The target was a DUF2384 domain-containing protein from Pseudoalteromonas. Its site was a helical surface, with hydrophobic side chains lying among polar and charged ones, and the binder was a 121-residue nanobody.

Target sequence: MTRSNVNLESTESALVALKAFFSIMTQWRVSEEEQRILLGNPTNEVFETWKCGEATSLEKDVFMRISYVIGIYKNLMTLFPKQNQANEWLHKPNKAFDGSTALGLMLLGQTVHLREVRRYLDAQL

Starting nanobody: QVQLVESGGGLVQAGGSLRLSCAASGFTNGFYIMRWYRQAPGKEREWVAAIDNLFSFTYYADSVKGRFTISRDNAKNTVYLQMNSLKPEDTAVYYCNVRIFGTGPGGRDYWGQGTQVTVSA

The predicted pose of the binder on its target:
């Protein structure tokens, strides 16, 4: 956490980003433990604060992670004619990921893994 | 380059309605939040309402909740502020703002030039 004088724009940005992230997690059916990994392994207490809409700010890395997740979501909605197909793609084994799922790659826990999935989908557009 | 153009301001009697528009251009494929702010003479600029471009979640300041409605048209990249039950206290220059979330956290703000709303008693 940064300094006690967090400005209101930073708080709004955190709230907006997290609300979008959690809406995506519901659609993709990603478990709360998996969600924590995607967010960079916040403590359970911090994670619950984020879920309740009580975040005051987010670190740069967390914003980057959410941005990649949103980008993946948007690319899937462009690539697939039906939303359920888009939402299920993460869970299907994929030859591009050596038989693993995209979610499995994302759950390796580093920001670079989210970027790799995002870049793969960017190339499919 | 990101550009925001507000329109729809004007003079209206208390109890009346106005609809503001903000046409946005110069950005695509991204996550962003469109916002309305207002500034009355001699006062600090204050936030009024916001809407995101992914799920269209809306947010309102307490002072306008129930009277103002923010909405957007994805196809036109345009955001609207429907202002009902206007009061003289709503008199201000209304500014459109977008915060674009890129690779950098917090993103970057872009502002329109503003449109005057005057509510007479």
């Amino acid at each position: 956490m940064t300094r006690s004088n967090v400005n209101l724009e930073s708080t709004e940005s955190a709230l907006v980003a997290l609300k979008a992230f959690f809406s995506i997690m519901t659609q993709w059916r990603v478990s709360e433990e998996e969600q924590r990994i995607l967010l960079g392994n916040p403590t359970n207490e911090v994670f619950e604060t984020w879920k309740c809409g009580e975040a005051t700010s987010l670190e740069k890395d967390v914003f980057m992670r959410i941005s990649y997740v949103i980008g993946i979501y948007k690319n899937l909605m462009t690539l697939f004619p039906k939303q359920n197909q888009a939402n299920e793609w993460l869970h299907k084994p994929n030859k591009a990921f050596d038989g693993s799922t995209a979610l499995g790659l994302m759950l390796l826990g580093q920001t670079v893994h989210l970027r790799e999935v995002r870049r793969y989908l960017d190339a499919q557009l | 380059q990101v550009q925001l153009v507000e329109s729809g301001g004007g003079l209206v009697q208390a109890g009346g309605s106005l609809r503001l528009s903000c046409a946005a251009s110069g950005f695509t494929n991204g996550f962003y939040i469109m916002r309305w702010y207002r500034q009355a003479p001699g006062k600090e600029r204050e936030w009024v309402a916001a809407i995101d471009n992914l799920f269209s979640f809306t947010y309102y300041a307490d002072s306008v909740k129930g009277r103002f409605t923010i909405s957007r048209d994805n196809a036109k990249n345009t955001v609207y502020l429907q202002m009902n039950s206007l009061k003289p206290e709503d008199t201000a220059v209304y500014y459109c703002n977008v915060r674009i979330f890129g690779t950098g956290p917090g993103g970057r703000d872009y502002w329109g030039q503003g449109t005057q709303v005057t509510v007479s008693a």

Nothing was measured in a lab: every structure and every outcome came from computational prediction. Each design made one swap in the parent sequence, meaning the best sequence so far, and was compared with it. Residues are numbered sequentially along each chain, not by an antibody scheme.

In the starting model, the nanobody's CDR1 and CDR2 loops covered target residues including V16, A20, I70 and Y73, while CDR3 reached the target's E9, S13, K60 and F63.

The first design, G30T in CDR1, was neither favored nor disfavored by the calculation. Glycine had only grazed the target's K74, and threonine did the same. A new contact between binder Y59 and target L15 brought no evident benefit, and the parent sequence stayed.

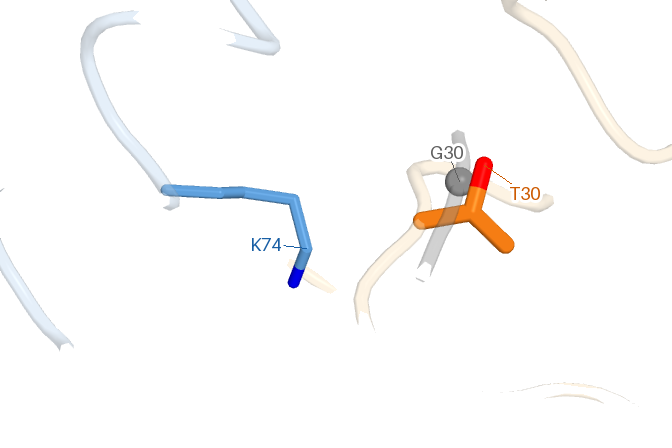
G30T beside target K74, with the old side chain in gray, the new one in orange and the target in blue. The close-ups each come from a single predicted structure, whose polar contacts are dashed; the description keeps to bonds found in a majority of the models.

P105I, in CDR3, came out about level with the parent sequence. Proline had rested against the target's K60, whereas isoleucine found no lasting partner. The pose shifted and binder R99 lost its salt bridge to target E9, suggesting that neither contact was essential.

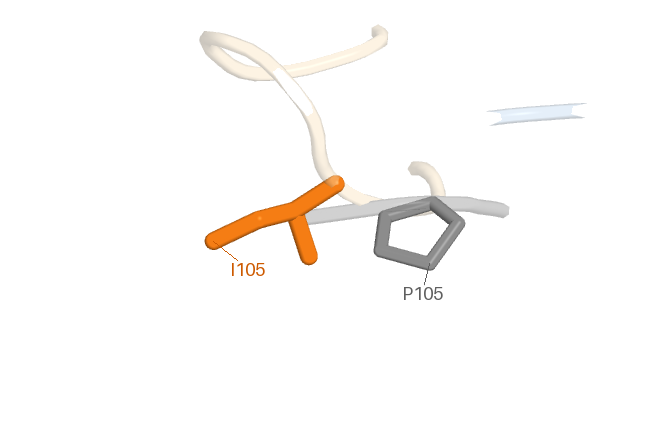
P105I, with the old binder laid onto the new pose and no target residue close enough to draw.

The calculation strongly disfavored F57L in CDR2. The phenylalanine had lain against the target's K19 and S23, and with leucine the nanobody could not be placed reliably. A flat ring can cover the hydrocarbon part of a lysine side chain, and the smaller, branched leucine probably could not supply the same surface.

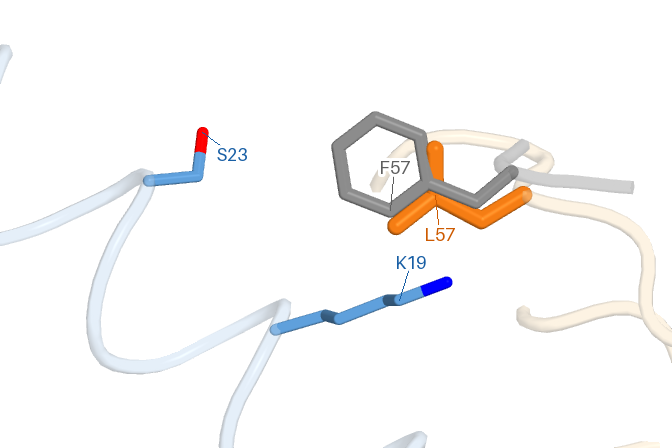
F57L with target residues K19 and S23.

G106R in CDR3 made no appreciable difference. Glycine had just brushed the target's S13 and F63, and arginine, for all its length, formed no stable contact.

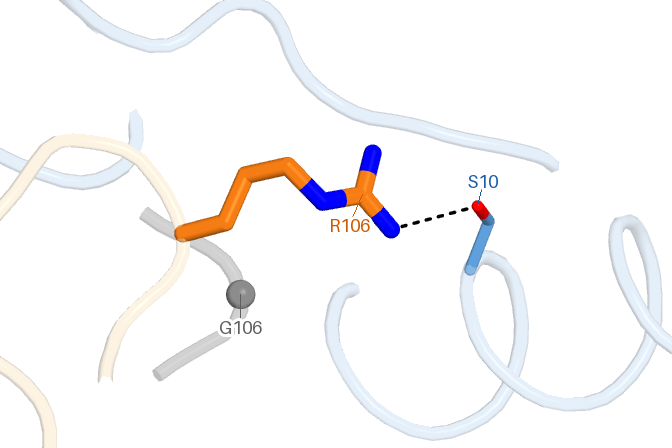
G106R near target residue S10.

F31V, in CDR1, was heavily disfavored. The ring had sat on a hydrophobic patch formed by the target's V16, A20 and I70, and the valine design yielded no dependable pose. Valine is hydrophobic too, so the likely problem was its shorter reach or different shape.

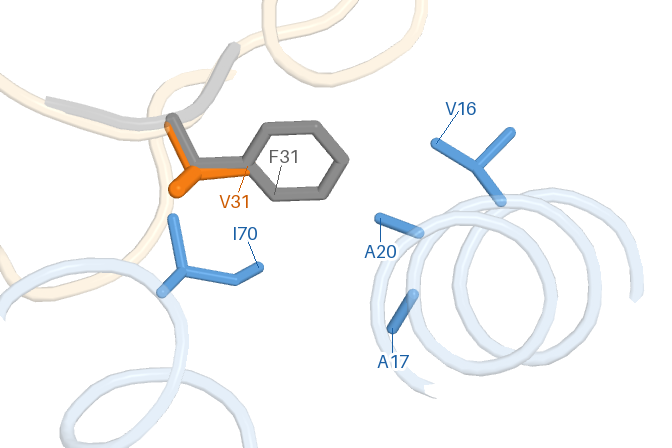
F31V laid onto the earlier design's pose, with target residues V16, A17, A20 and I70.

R99Y, in CDR3, was favored by the calculation. Arginine had made a salt bridge to the target's E9 and a hydrogen bond to its S13. Tyrosine instead leaned on target L8, in a shifted pose. Binder Y37 gained a hydrogen bond to target E12, binder F101 reached target A17, and binder D109 no longer sat close to the like-charged target E9. The benefit may have come from this wider resettling as much as from the ring itself. The design became the parent sequence.

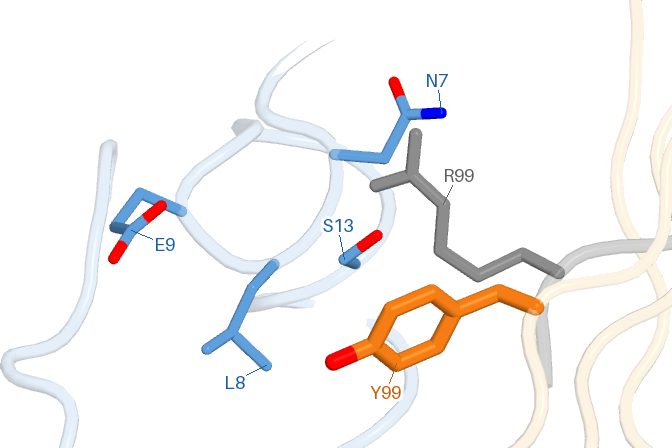
R99Y with target residues N7, L8, E9 and S13.

The CDR2 swap F55M was disfavored by a wide margin. Phenylalanine had nestled among the target's A20, S23, I24 and Y73, while methionine left the predicted pose uncertain. A flexible chain was presumably a poor substitute for a rigid ring in this mostly hydrophobic spot.

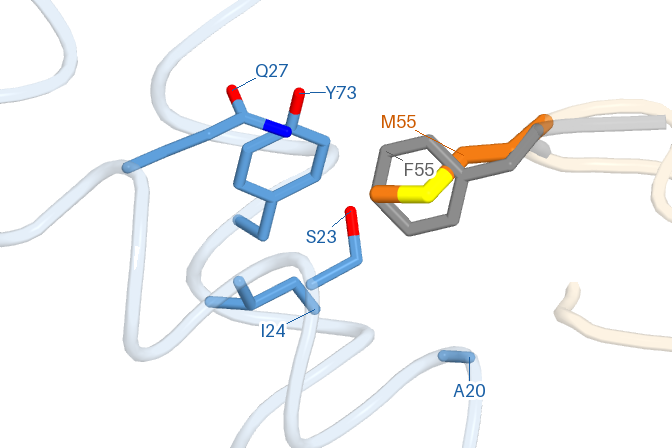
F55M among target residues A20, S23, I24, Q27 and Y73.

The calculation was indifferent to Y110S in CDR3. Tyrosine had made only glancing contact with the target's T2, and serine had no consistent partner, so this ring seemed dispensable. Elsewhere, binder D52 met target V16 and binder Y59 hydrogen-bonded to the backbone of target L15, but the swap was not kept.

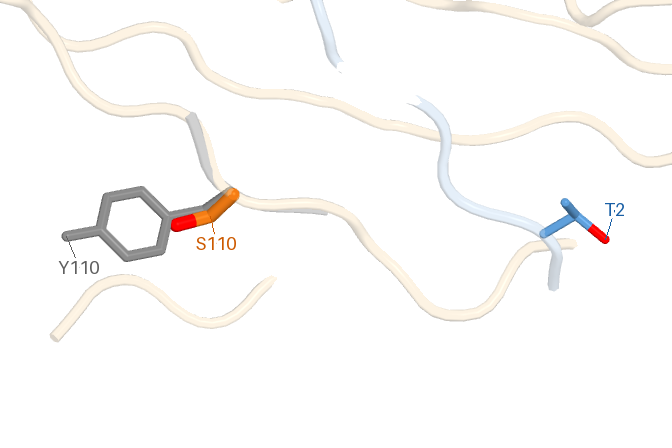
Y110S beside target residue T2.

Y99F left the assessment essentially unchanged. Phenylalanine kept the tyrosine's contact with target L8 and added target N7, while binder R108 came near the like-charged target R3. The hydroxyl therefore appeared unnecessary, although tyrosine remained in the parent sequence.

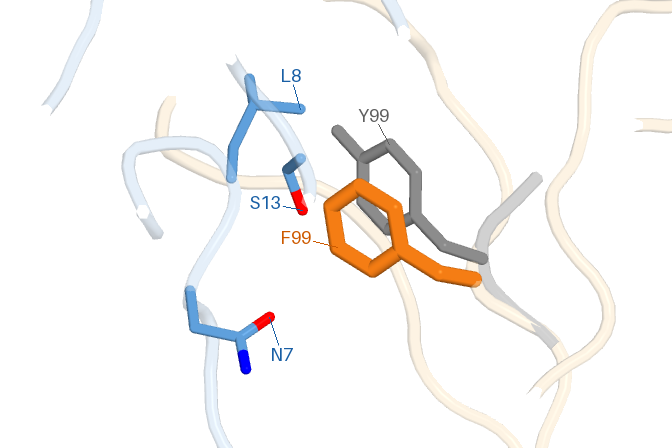
Y99F with target residues N7, L8 and S13.

In CDR1, the calculation favored R35K. Arginine had formed a salt bridge with the target's E12 and a hydrogen bond with its S13. Lysine kept only the hydrogen bond, and binder P105 settled against target M64. Losing a salt bridge is no obvious route to improvement, but the slimmer side chain may have let the surrounding surfaces fit better. The swap was carried forward, making the parent sequence R35K+R99Y.

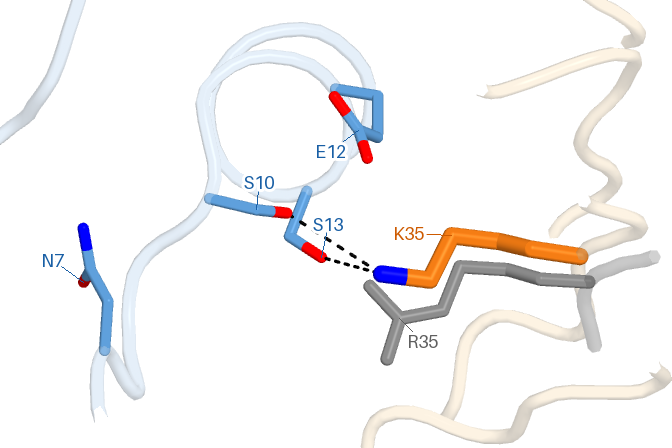
R35K with target residues N7, S10, E12 and S13.

F31G was disfavored relative to this parent sequence. The ring had covered the target's A20 and I70, whereas glycine merely skimmed its K74. Binder F101 picked up a contact with target I70, perhaps making up part of the loss. Valine had cost more, but in a different parent sequence, so the two were not directly comparable. Both results pointed to a need for a large side chain here.

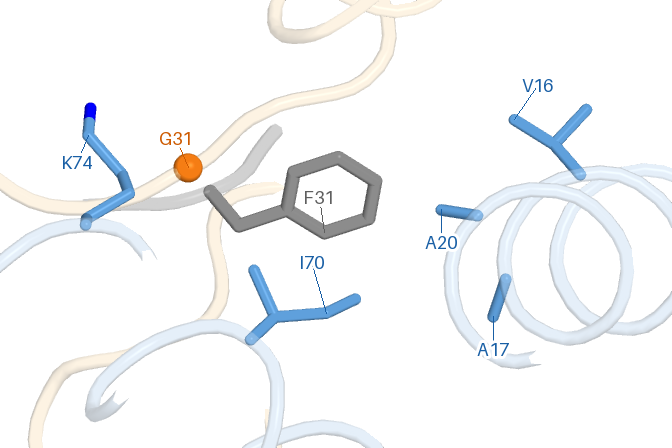
F31G with target residues V16, A17, A20, I70 and K74.

P105E was neutral in the calculation. Proline's packing against the target's M64 dwindled to a light touch with glutamate. As with isoleucine earlier, replacing the proline had little consequence, which suggested that the M64 contact alone did not explain the gain from R35K.

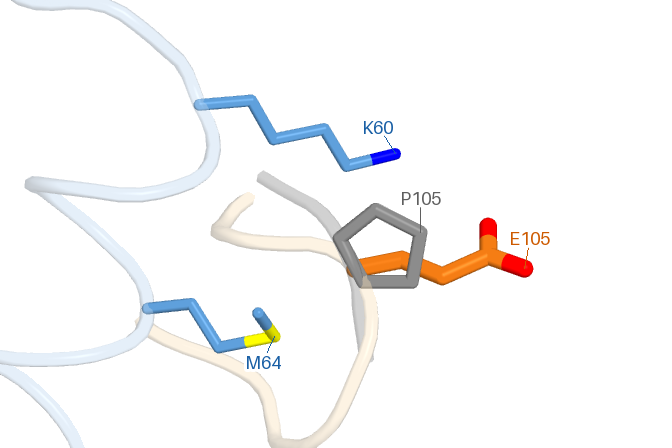
P105E near target residues K60 and M64.

With G106D, the calculation showed no real preference. Where glycine had no regular partner, aspartate formed a salt bridge with the target's K60, but binder Y99 lost the contact it had by then made with target F63. The two changes may have offset each other, or both may have been minor. The parent sequence was retained.

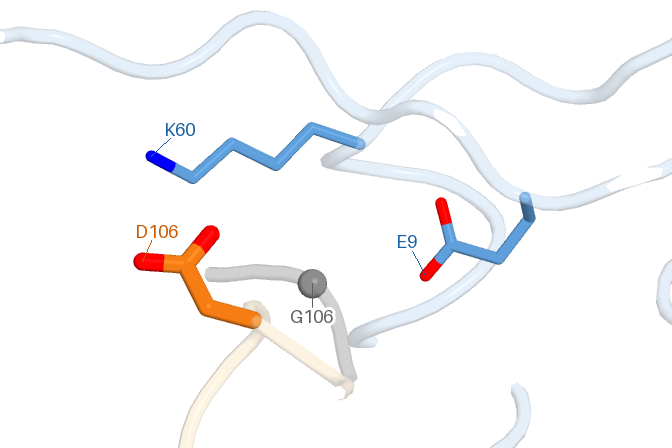
G106D with target residues E9 and K60.

G104S, in the same loop, fared about as well as the parent sequence. Neither glycine nor serine engaged the target steadily, and a contact gained between neighboring binder P105 and target K60 gave no clear advantage.

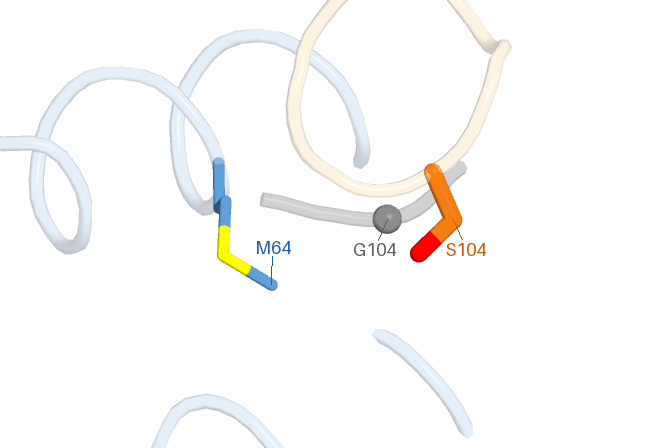
G104S near target residue M64.

The CDR3 charge reversal D109R was disfavored by the calculation. Aspartate had scarcely reached the target's N5 and N7, while arginine lay against target E9 and formed a salt bridge with it. Binder K35 also gained packing and a salt bridge with target E12, and binder F31 lost its contact with target A20. These contacts did not readily explain the outcome. One possibility is that the new ion pairs failed to repay the cost of pulling charged groups away from water.

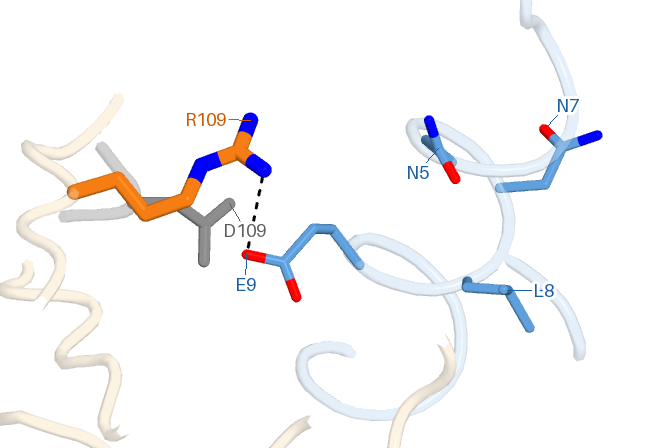
D109R with target residues N5, N7, L8 and E9.

D52E, which lengthened an acidic side chain in CDR2, was favored by the calculation and joined the parent sequence. Both aspartate and glutamate rested on the target's V16, and binder F31 lost its contact with target A20, so the contacts left the gain unexplained. That same loss had accompanied D109R, making it unlikely to be the whole reason for the setback there.

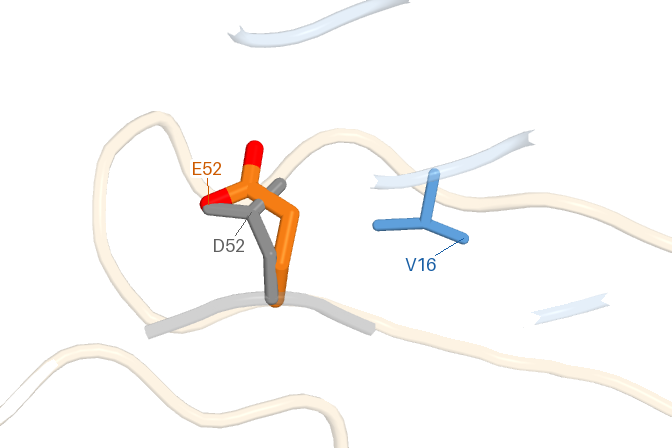
D52E beside target residue V16.

The best design overall was R35K+D52E+R99Y, which the calculation strongly favored over the starting nanobody. Its interface was predicted with confidence, though whether it really binds is unknown.

Final nanobody: QVQLVESGGGLVQAGGSLRLSCAASGFTNGFYIMKWYRQAPGKEREWVAAIENLFSFTYYADSVKGRFTISRDNAKNTVYLQMNSLKPEDTAVYYCNVYIFGTGPGGRDYWGQGTQVTVSA

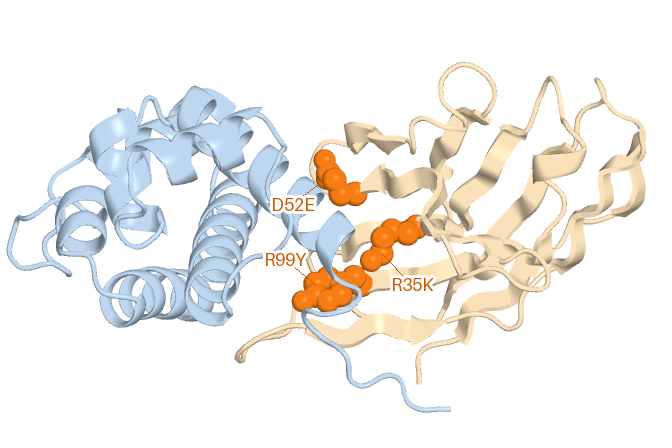
The whole final complex, with the target in pale blue, the binder in pale orange and the side chains that differ from the start as orange spheres.

Against this target, the predictions favored a core of aromatic side chains on the helices: binder F31 on target I70, binder F55 among target A20, S23, I24 and Y73, and binder F57 across target K19 and S23. Every non-aromatic replacement tried at those positions was disfavored, even the hydrophobic ones. The binder's I33, Y37, W47, L54, Y59 and F101 also lined the modelled interface but were never varied.

Around that core, the predictions preferred an aromatic ring to arginine at binder position 99, where tyrosine ended up on the target's S13 and F63 and phenylalanine had done about as well. They also preferred lysine to arginine at binder position 35, hydrogen-bonded to target S13, and glutamate to aspartate at binder position 52, against target V16. Binder positions 30, 104, 105, 106 and 110 tolerated the swaps tried without gaining from them.

The predictions argued against giving up the core phenylalanines, and against adding salt bridges for their own sake: a design that gained one to target K60 was no better, and another that gained them to target E9 and E12 was disfavored.